Mutational analysis of a minibinder against a VPS11 homolog

The binder covers a largely helical surface of the vacuolar protein sorting-associated protein 11 homolog from Acropora digitifera, where a run of mostly nonpolar side chains leads into an acidic stretch. No binder described here has been made or assayed, so structures and binding effects alike are predictions.

Target sequence: MHHFKAGILYLYEKAKLYQQILHYHMEQNEYGHVIDTCKKYGNLDTSLWVQALSYFARRETDCRSQIMEVLSHIDRGNLMSPLLVLQNLAHNSTATLAVVKDYIIHRLQLEDELIASDERYIRQYREESEKMRKEIRELKTRCVDRATVRIEERQPIAGLASDR

Starting binder, 84 residues: SYIKRLRRRSYQEWAEILLQLAKSFGDFDADALDEFAEELAELAEEYADDDDDEDSESFADELIDLAVDFFEANGSSSFVEALR

This is the structural model for those sequences.
């Protein structure tokens, strides 16, 4: 039995039938091997993580740790929308409020990181834009007012326009 | 500020996600869904106006409490069982 098990899984791998490997471990309720299969082949078939979420969400036993591990990979790879995750958890009757809460908290933290990244990008853009605007104003002032060059040296150009 | 506007959008998007989740069950009365949508929007506005930037756990708790209360009050035990 174990010799034939290893043989058929080897053939599945060579044929790139990764879903068959996953399905085999699911039928045997080998939770660690289900996750290992997703880790090995998830880059080649991202649907494996999605299938694993549905599988663990349907288990009659408490699979909280497995669900959270699978969700972390789904989030890193942006493999499912949050709505689809919640639908999966809500429609497959075994998920707990703690799992859903942890998922929402994790997603909110990821969104906060994205917001902070956007702020850094926008700040850089505003700084470059203001720098260029200052250069243009200085050039325009020099070209228009040669008679007041001494005045500019003592009374710098004031009131550079801020961003609208 | 910019951060506060984006965080407001994040809370509003999560409120919309929960509303769409409820709609996906297809079982609920339109008036009940409208009341749920109003409660979700009020929750999102409450957190969007808060100066405390580290309220994610509290928001998630209240969001789930609203959803559980809605599903219990409106007869869908399967969602509550799935979330327990």
């Amino acid at each position: 039995m174990h010799h034939f098990k290893a043989g058929i899984l080897y053939l599945y791998e060579k044929a790139k039938l990764y879903q068959q490997i996953l399905h085999y471990h699911m039928e045997q309720n080998e939770y660690g091997h289900v996750i290992d299969t997703c880790k090995k082949y998830g880059n080649l078939d991202t649907s494996l993580w999605v299938q694993a979420l549905s599988y663990f969400a349907r288990r009659e036993t408490d699979c909280r740790s497995q669900i959270m591990e699978v969700l972390s990979h789904i989030d890193r790879g942006n493999l499912m929308s949050p709505l689809l995750v919640l639908q999966n958890l809500a429609h497959n009757s075994t998920a707990t409020l703690a799992v859903v809460k942890d998922y929402i908290i994790h997603r909110l933290q990821l969104e906060d990181e994205l917001i902070a990244s956007d702020e850094r990008y926008i700040r850089q853009y505003r700084e470059e834009s203001e720098k260029m605007r200052k250069e243009i104003r200085e050039l325009k002032t020099r070209c228009v007012d040669r008679a007041t060059v001494r005045i500019e040296e003592r009374q710098p150009i004031a009131g550079l326009a801020s961003d609208r | 500020s910019y951060i506060k506007r984006l965080r407001r959008r994040s809370y509003q998007e999560w409120a919309e996600i929960l509303l769409q989740l409820a709609k996906s069950f297809g079982d609920f009365d339109a008036d009940a869904l409208d009341e749920f949508a109003e409660e979700l929007a009020e929750l999102a506005e409450e957190y969007a106006d808060d100066d405390d930037d580290e309220d994610s756990e509290s928001f998630a708790d209240e969001l789930i409490d609203l959803a559980v209360d809605f599903f219990e009050a409106n007869g869908s035990s399967s969602f509550v069982e799935a979330l327990r």

Helix 1 of the binder extends along the target from P82 to I122, helix 3 lies against target residues V100 to L108, and helix 4 reaches target A90 and L97. Mutations always refer to the binder. Each design is built on and compared with the baseline, the best design up to that point.

1. S10H+I17E+A60W is predicted to be very harmful. No reliable binding pose emerges, so only the old contacts can be read: S10 hydrogen-bonds to target E111, I17 rests on target P82 and L83, and A60 meets target I104 and I105. Crowding by the tryptophan and a charge on a nonpolar patch are both plausible causes.

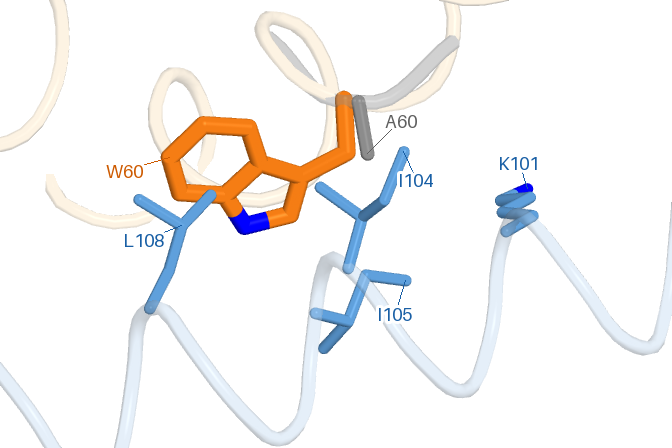
A60W near target K101, I104, I105 and L108, with the variant laid onto the earlier pose, the old side chain in gray, the new in orange and target residues in blue. Throughout, dashed lines are the polar contacts of just the one model drawn; the description keeps to bonds found in a majority of the models.

2. With I17E+A82G, the modelled interface deteriorates. E17 keeps contact with target L83 and hydrogen-bonds to its backbone, but loses P82. In helix 4, G82 gives up alanine's contact with target A90 and only grazes A95. The hydrogen bond apparently does not repay the lost nonpolar contact, and glycine may also loosen the helix.

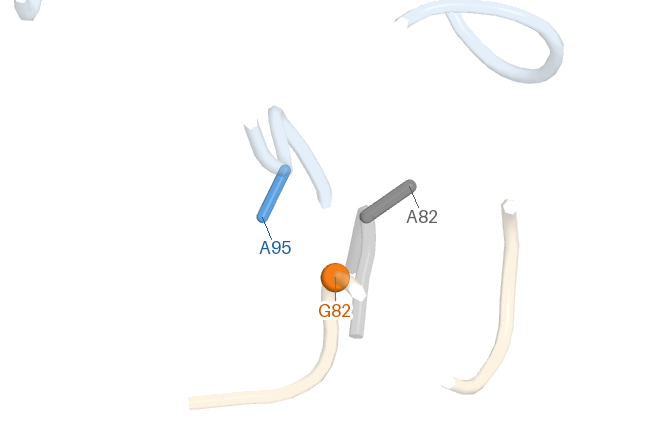
A82G beside target A95, with the old binder laid onto the new pose.

3. L18K+F25R+L83S is expected to reduce affinity sharply, and the binder cannot be placed with confidence. In the baseline, L18 brushes target L86, F25 covers target A90, and binder L83 lies against target L97 and V100. Making all three polar probably strips hydrophobic surface from the interface and perhaps from the binder's core.

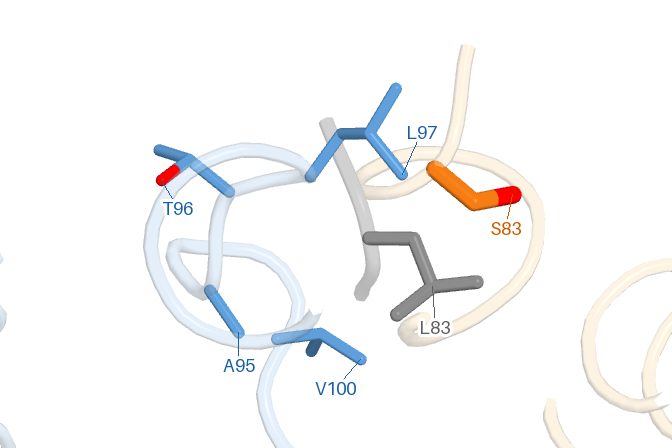
L83S with target A95, T96, L97 and V100.

4. The predicted effect of R7Y+L21Y+E57Q is negative. Y7 trades a salt bridge with target D112 for contact with I115. Y21 leaves target L86 for L83 and A90 while keeping Q87, and Q57 still touches target I105. Binder L63 gains contact with target I104, but the lost charge pair or the displacement from L86 may matter more.

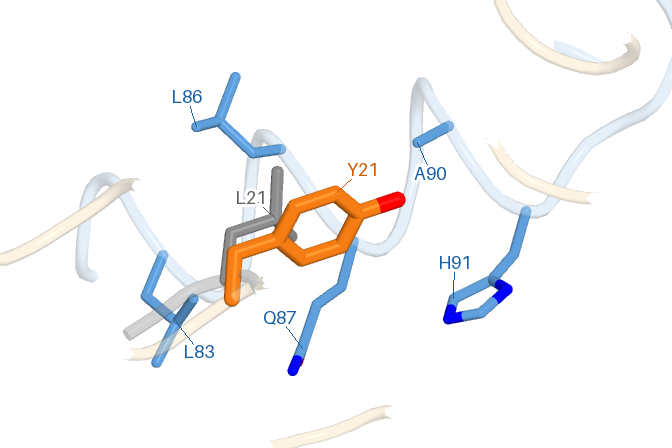
L21Y among target L83, L86, Q87, A90 and H91.

5. I3L+L6A is predicted to be helpful and becomes the baseline. Both positions lie near the start of helix 1. L3 retains target E119 but releases I115, which the smaller A6 still reaches. The contacts do not explain the gain, although both new residues generally favor helices.

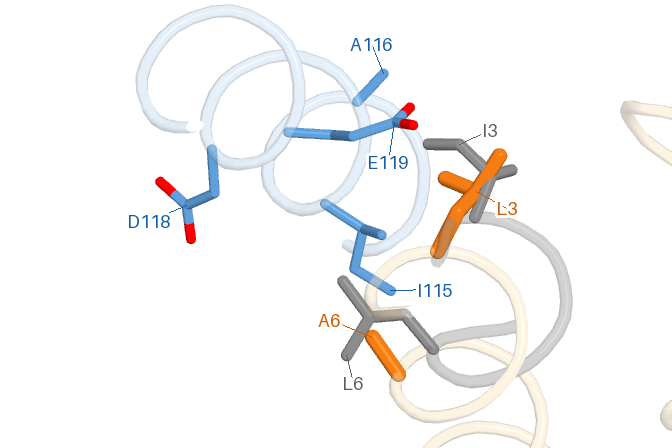
I3L and L6A opposite target I115, A116, D118 and E119.

6. A6V+S10D is expected to give a weaker binder. V6 hardly reaches target I115, and D10 replaces a hydrogen bond to target E111 with a negative charge close to both E111 and D112. Repulsion is the likely problem. Binder Y2 also loses target D118 and binder W14 its hydrogen bond to E111, despite gains around target L83 and Q87.

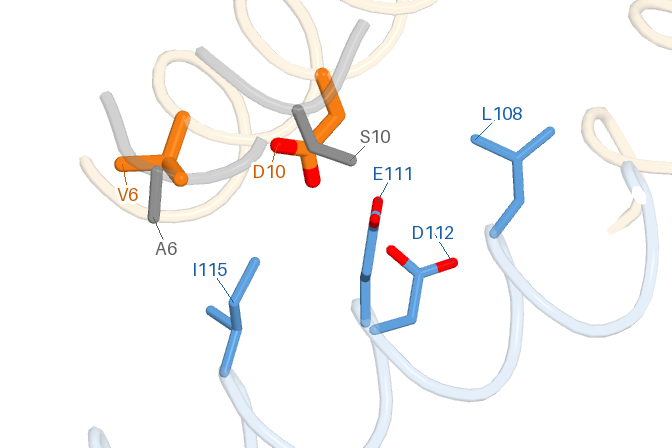
S10D and A6V facing target L108, E111, D112 and I115.

7. The modelled interface deteriorates severely with L21Q+D53V. Glutamine gives up leucine's contacts with target L86 and Q87 and touches only target L83. Position 53, in a loop, has no lasting target contact either way. As with tyrosine in design 4, losing L86 is a plausible cause, though an effect on the loop cannot be excluded.

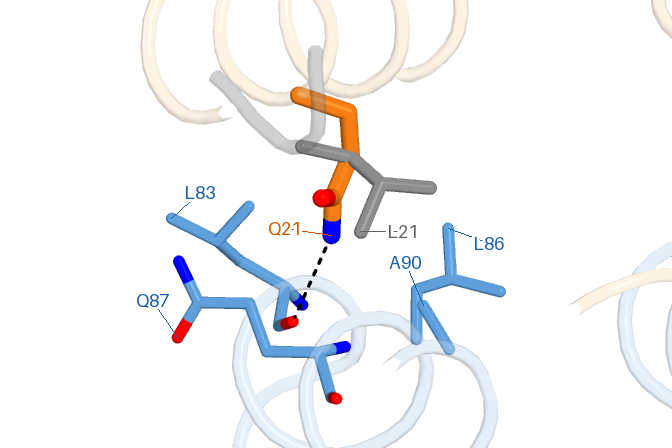
L21Q near target L83, L86, Q87 and A90.

8. L18A+I64T is predicted to be harmless but no better, so the baseline stands. A18 loses a marginal contact with target L86, and T64 shifts from target L97 and I104 to K101. Meanwhile binder L21 gains target L83 and binder S24 hydrogen-bonds to target Q87, which may offset the losses.

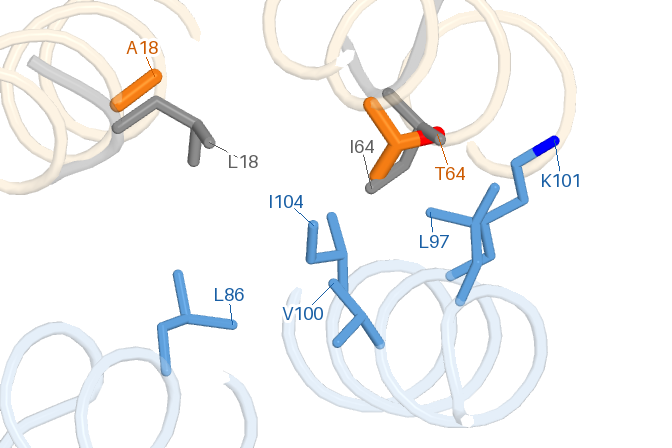
I64T and L18A with target L86, L97, V100, K101 and I104.

9. For I17V+E54S+A60G, the predicted effect is about neutral, and the mutations are not kept. V17 holds target L83 but not P82, G60 only skims target I105 and L108, and loop position 54 stays clear of the target. Binder S56 gains a hydrogen bond to target D112. Since valine also loses P82, that loss alone is unlikely to explain design 2.

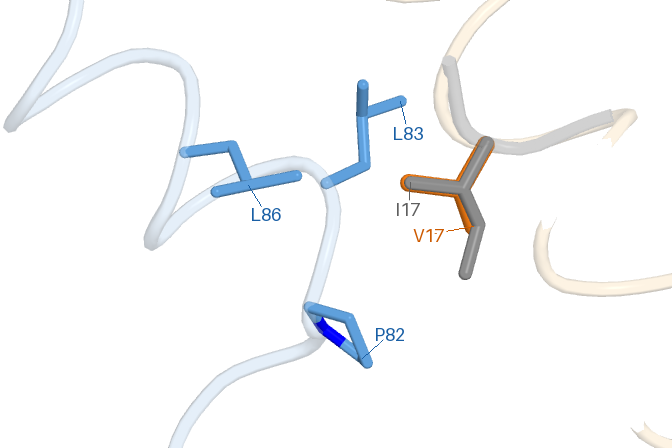
I17V beside target P82, L83 and L86.

10. A6R+F25L is expected to leave affinity essentially unchanged and is not carried forward. R6 keeps target I115 and adds a salt bridge to D118, while L25 covers target A90 and H91 as phenylalanine does. Binder S24 again bonds to target Q87. An exposed salt bridge may add little because water competes for both charges.

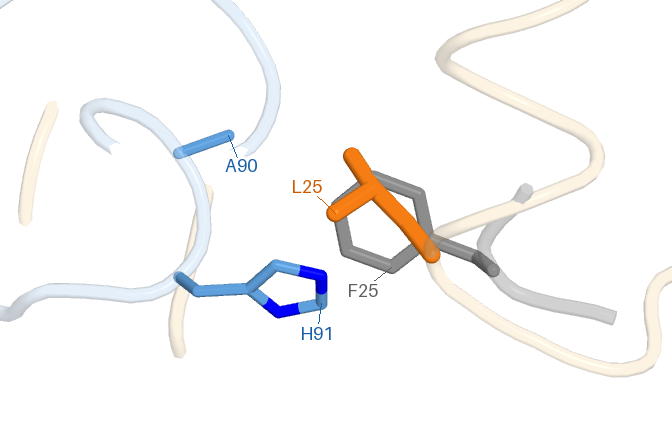
F25L against target A90 and H91.

11. With L3I+S56Y+V80A, the modelled interface improves, giving a new baseline. Restoring I3 recovers target I115 alongside E119. In helix 3, where serine meets only target L108, Y56 spans L108, Q109 and D112 and hydrogen-bonds to D112. Position 80 makes no steady contact. Tyrosine's broad ring and polar tip seem suited to this mixed surface, but its contribution is not isolated.

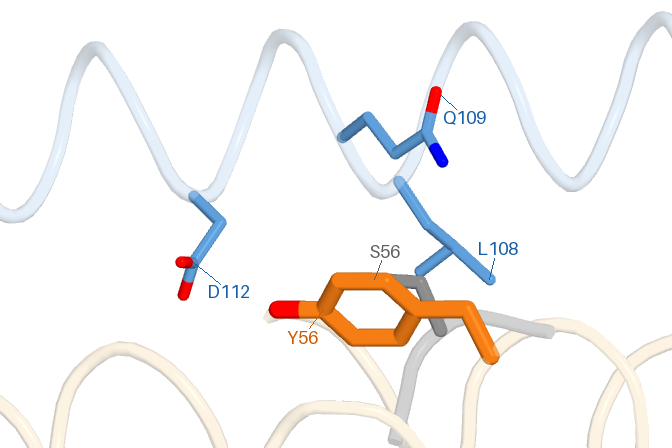
S56Y with target L108, Q109 and D112.

12. S10M+A67M is expected to enhance affinity and is adopted as the baseline. M10 exchanges the hydrogen bond to target E111 for packing against L108, E111 and I115, plausibly because a flexible, uncharged chain can fill the space between them. Position 67 stays off the target, though it could act through the fold. Binder S24 gains a hydrogen bond to target H91, while binder Y2, I64 and V68 lose some nonpolar contact.

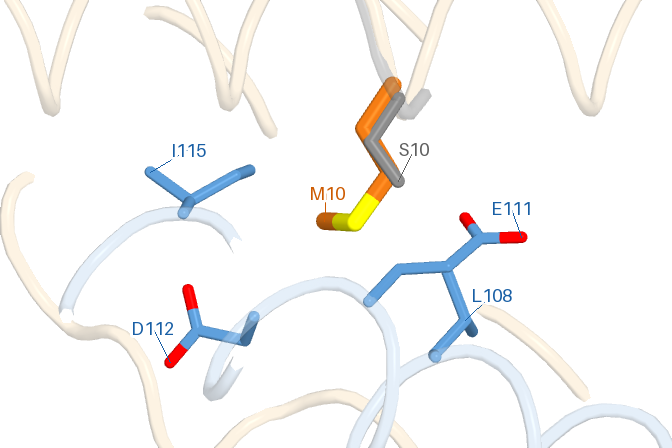
S10M among target L108, E111, D112 and I115.

13. W14F+D53S is predicted to be harmful. Phenylalanine keeps target I104, R107 and L108, but loses P82 and the hydrogen bond to E111, having neither tryptophan's reach nor its ring NH. Position 53 again makes no lasting contact, so W14F is the likelier cause.

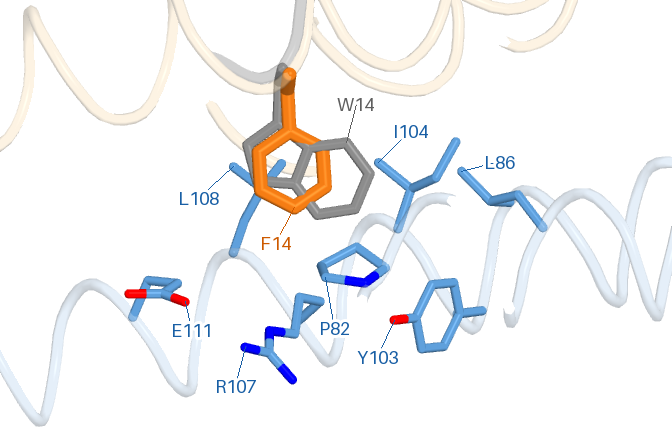
W14F surrounded by target P82, L86, Y103, I104, R107, L108 and E111.

14. Q20L+R84S yields what is expected to be a weaker binder. L20 touches target L83 just as glutamine does, and the terminal S84 loses only a glancing contact with target S93. Binder I64 and F79 even gain target V100 and A90, respectively, so the contacts leave the decline unexplained.

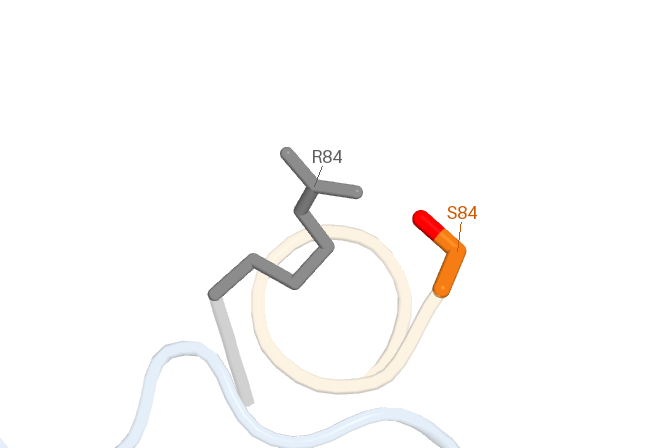
R84S with the old binder laid onto the new pose and no target residue close enough to draw.

15. The predicted effect of F59L+A60S is strongly negative. L59 no longer reaches target L108, and S60 moves from target I104 and I105 to L108. Binder F25 also loses target H91. Because glycine at 60 is tolerated in design 9, the missing aromatic ring or a hydroxyl against nonpolar surface is a likelier cause than the loss of alanine's contacts.

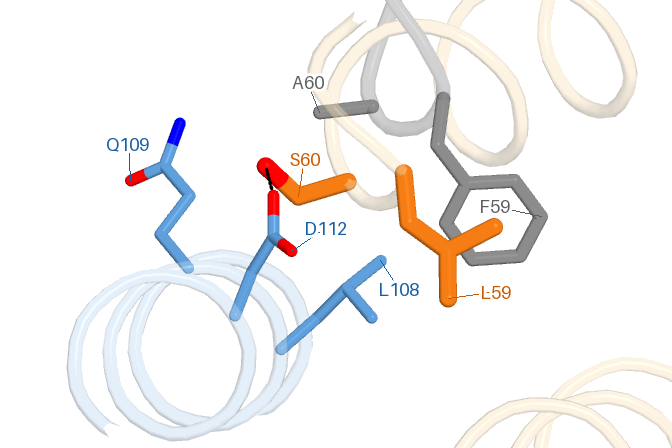
A60S and F59L near target L108, Q109 and D112, with the old binder laid onto the new pose.

16. L63I+L83F is expected to reduce affinity. Position 63 still only brushes target I104, while F83 keeps target A90 and L97 and adds V100, which binder I64 also gains. Binder S24 loses its hydrogen bond to target H91. That loss or strain within the binder may be responsible, but the contacts give no clear answer.

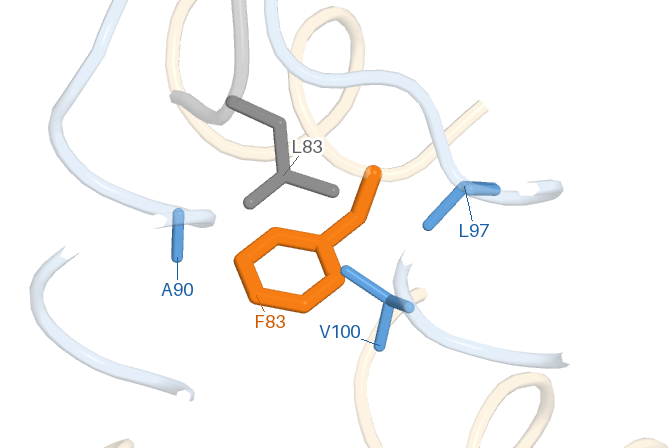
L83F against target A90, L97 and V100, with the old binder laid onto the new pose.

17. M10F+S24N+I64Y is predicted to be highly harmful. F10 retains target L108 and E111 but loses I115, and N24 forfeits the hydrogen bond to target H91, only grazing L83 and Q87. Y64 keeps target L97 and K101. Binder F25 and D61 also lose packing, although binder Y2 gains contacts. Rigid rings may fit poorly at 10 and 64, but the three effects cannot be separated.

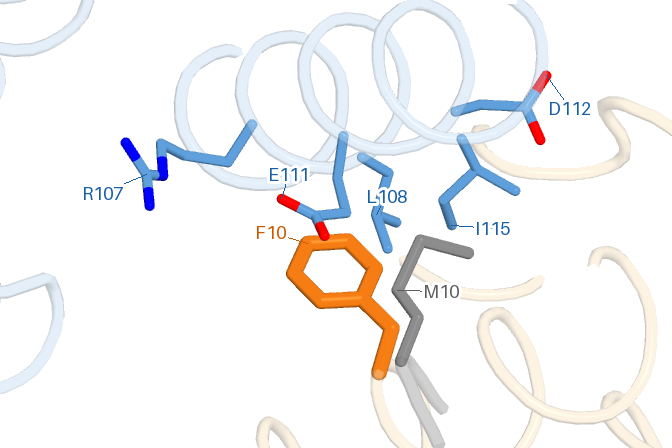
M10F with target R107, L108, E111, D112 and I115.

The best overall is design 12, which carries L6A+S10M+S56Y+A67M+V80A relative to the start. Its interface is modelled with confidence, and it is expected to be a much stronger binder than the starting design.

Final binder: SYIKRARRRMYQEWAEILLQLAKSFGDFDADALDEFAEELAELAEEYADDDDDEDYESFADELIDLMVDFFEANGSSSFAEALR

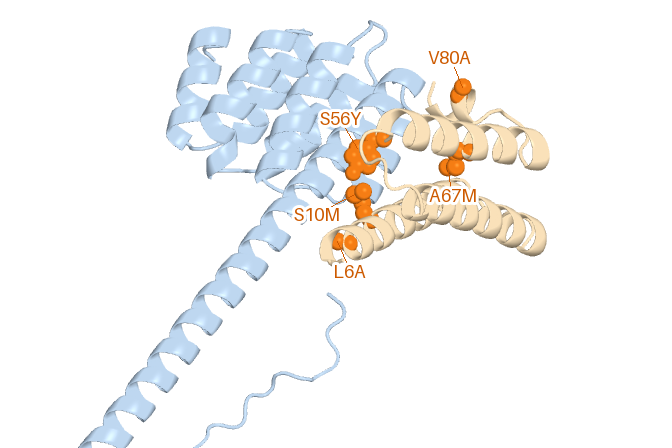
The final complex, with the target in pale blue, the binder in pale orange and side chains that differ from the start as orange spheres.

The predictions favor a binder that surrounds target L108 and its neighbors with large, well-fitted side chains: tryptophan at 14, also bonding to target E111, flexible methionine at 10, tyrosine at 56, also bonding to target D112, and phenylalanine at 59. Binder position 60 appears best kept small and nonpolar. Toward target P82 to L97, they favor hydrophobic residues at binder positions 17, 21, 25 and 83, with leucine at 21 and 83 and some latitude at 17 and 25. Binder I3 and A6 cover target I115, and the polar contacts worth retaining pair binder R7 with target D112, S24 with target H91, and E57 and D61 with target K101.

The models argue against negative charge facing target E111 and D112, polar residues on the nonpolar patches, and bulky rings at binder positions 10, 60 and 64. Because every design combines mutations, these preferences remain inferences about individual positions.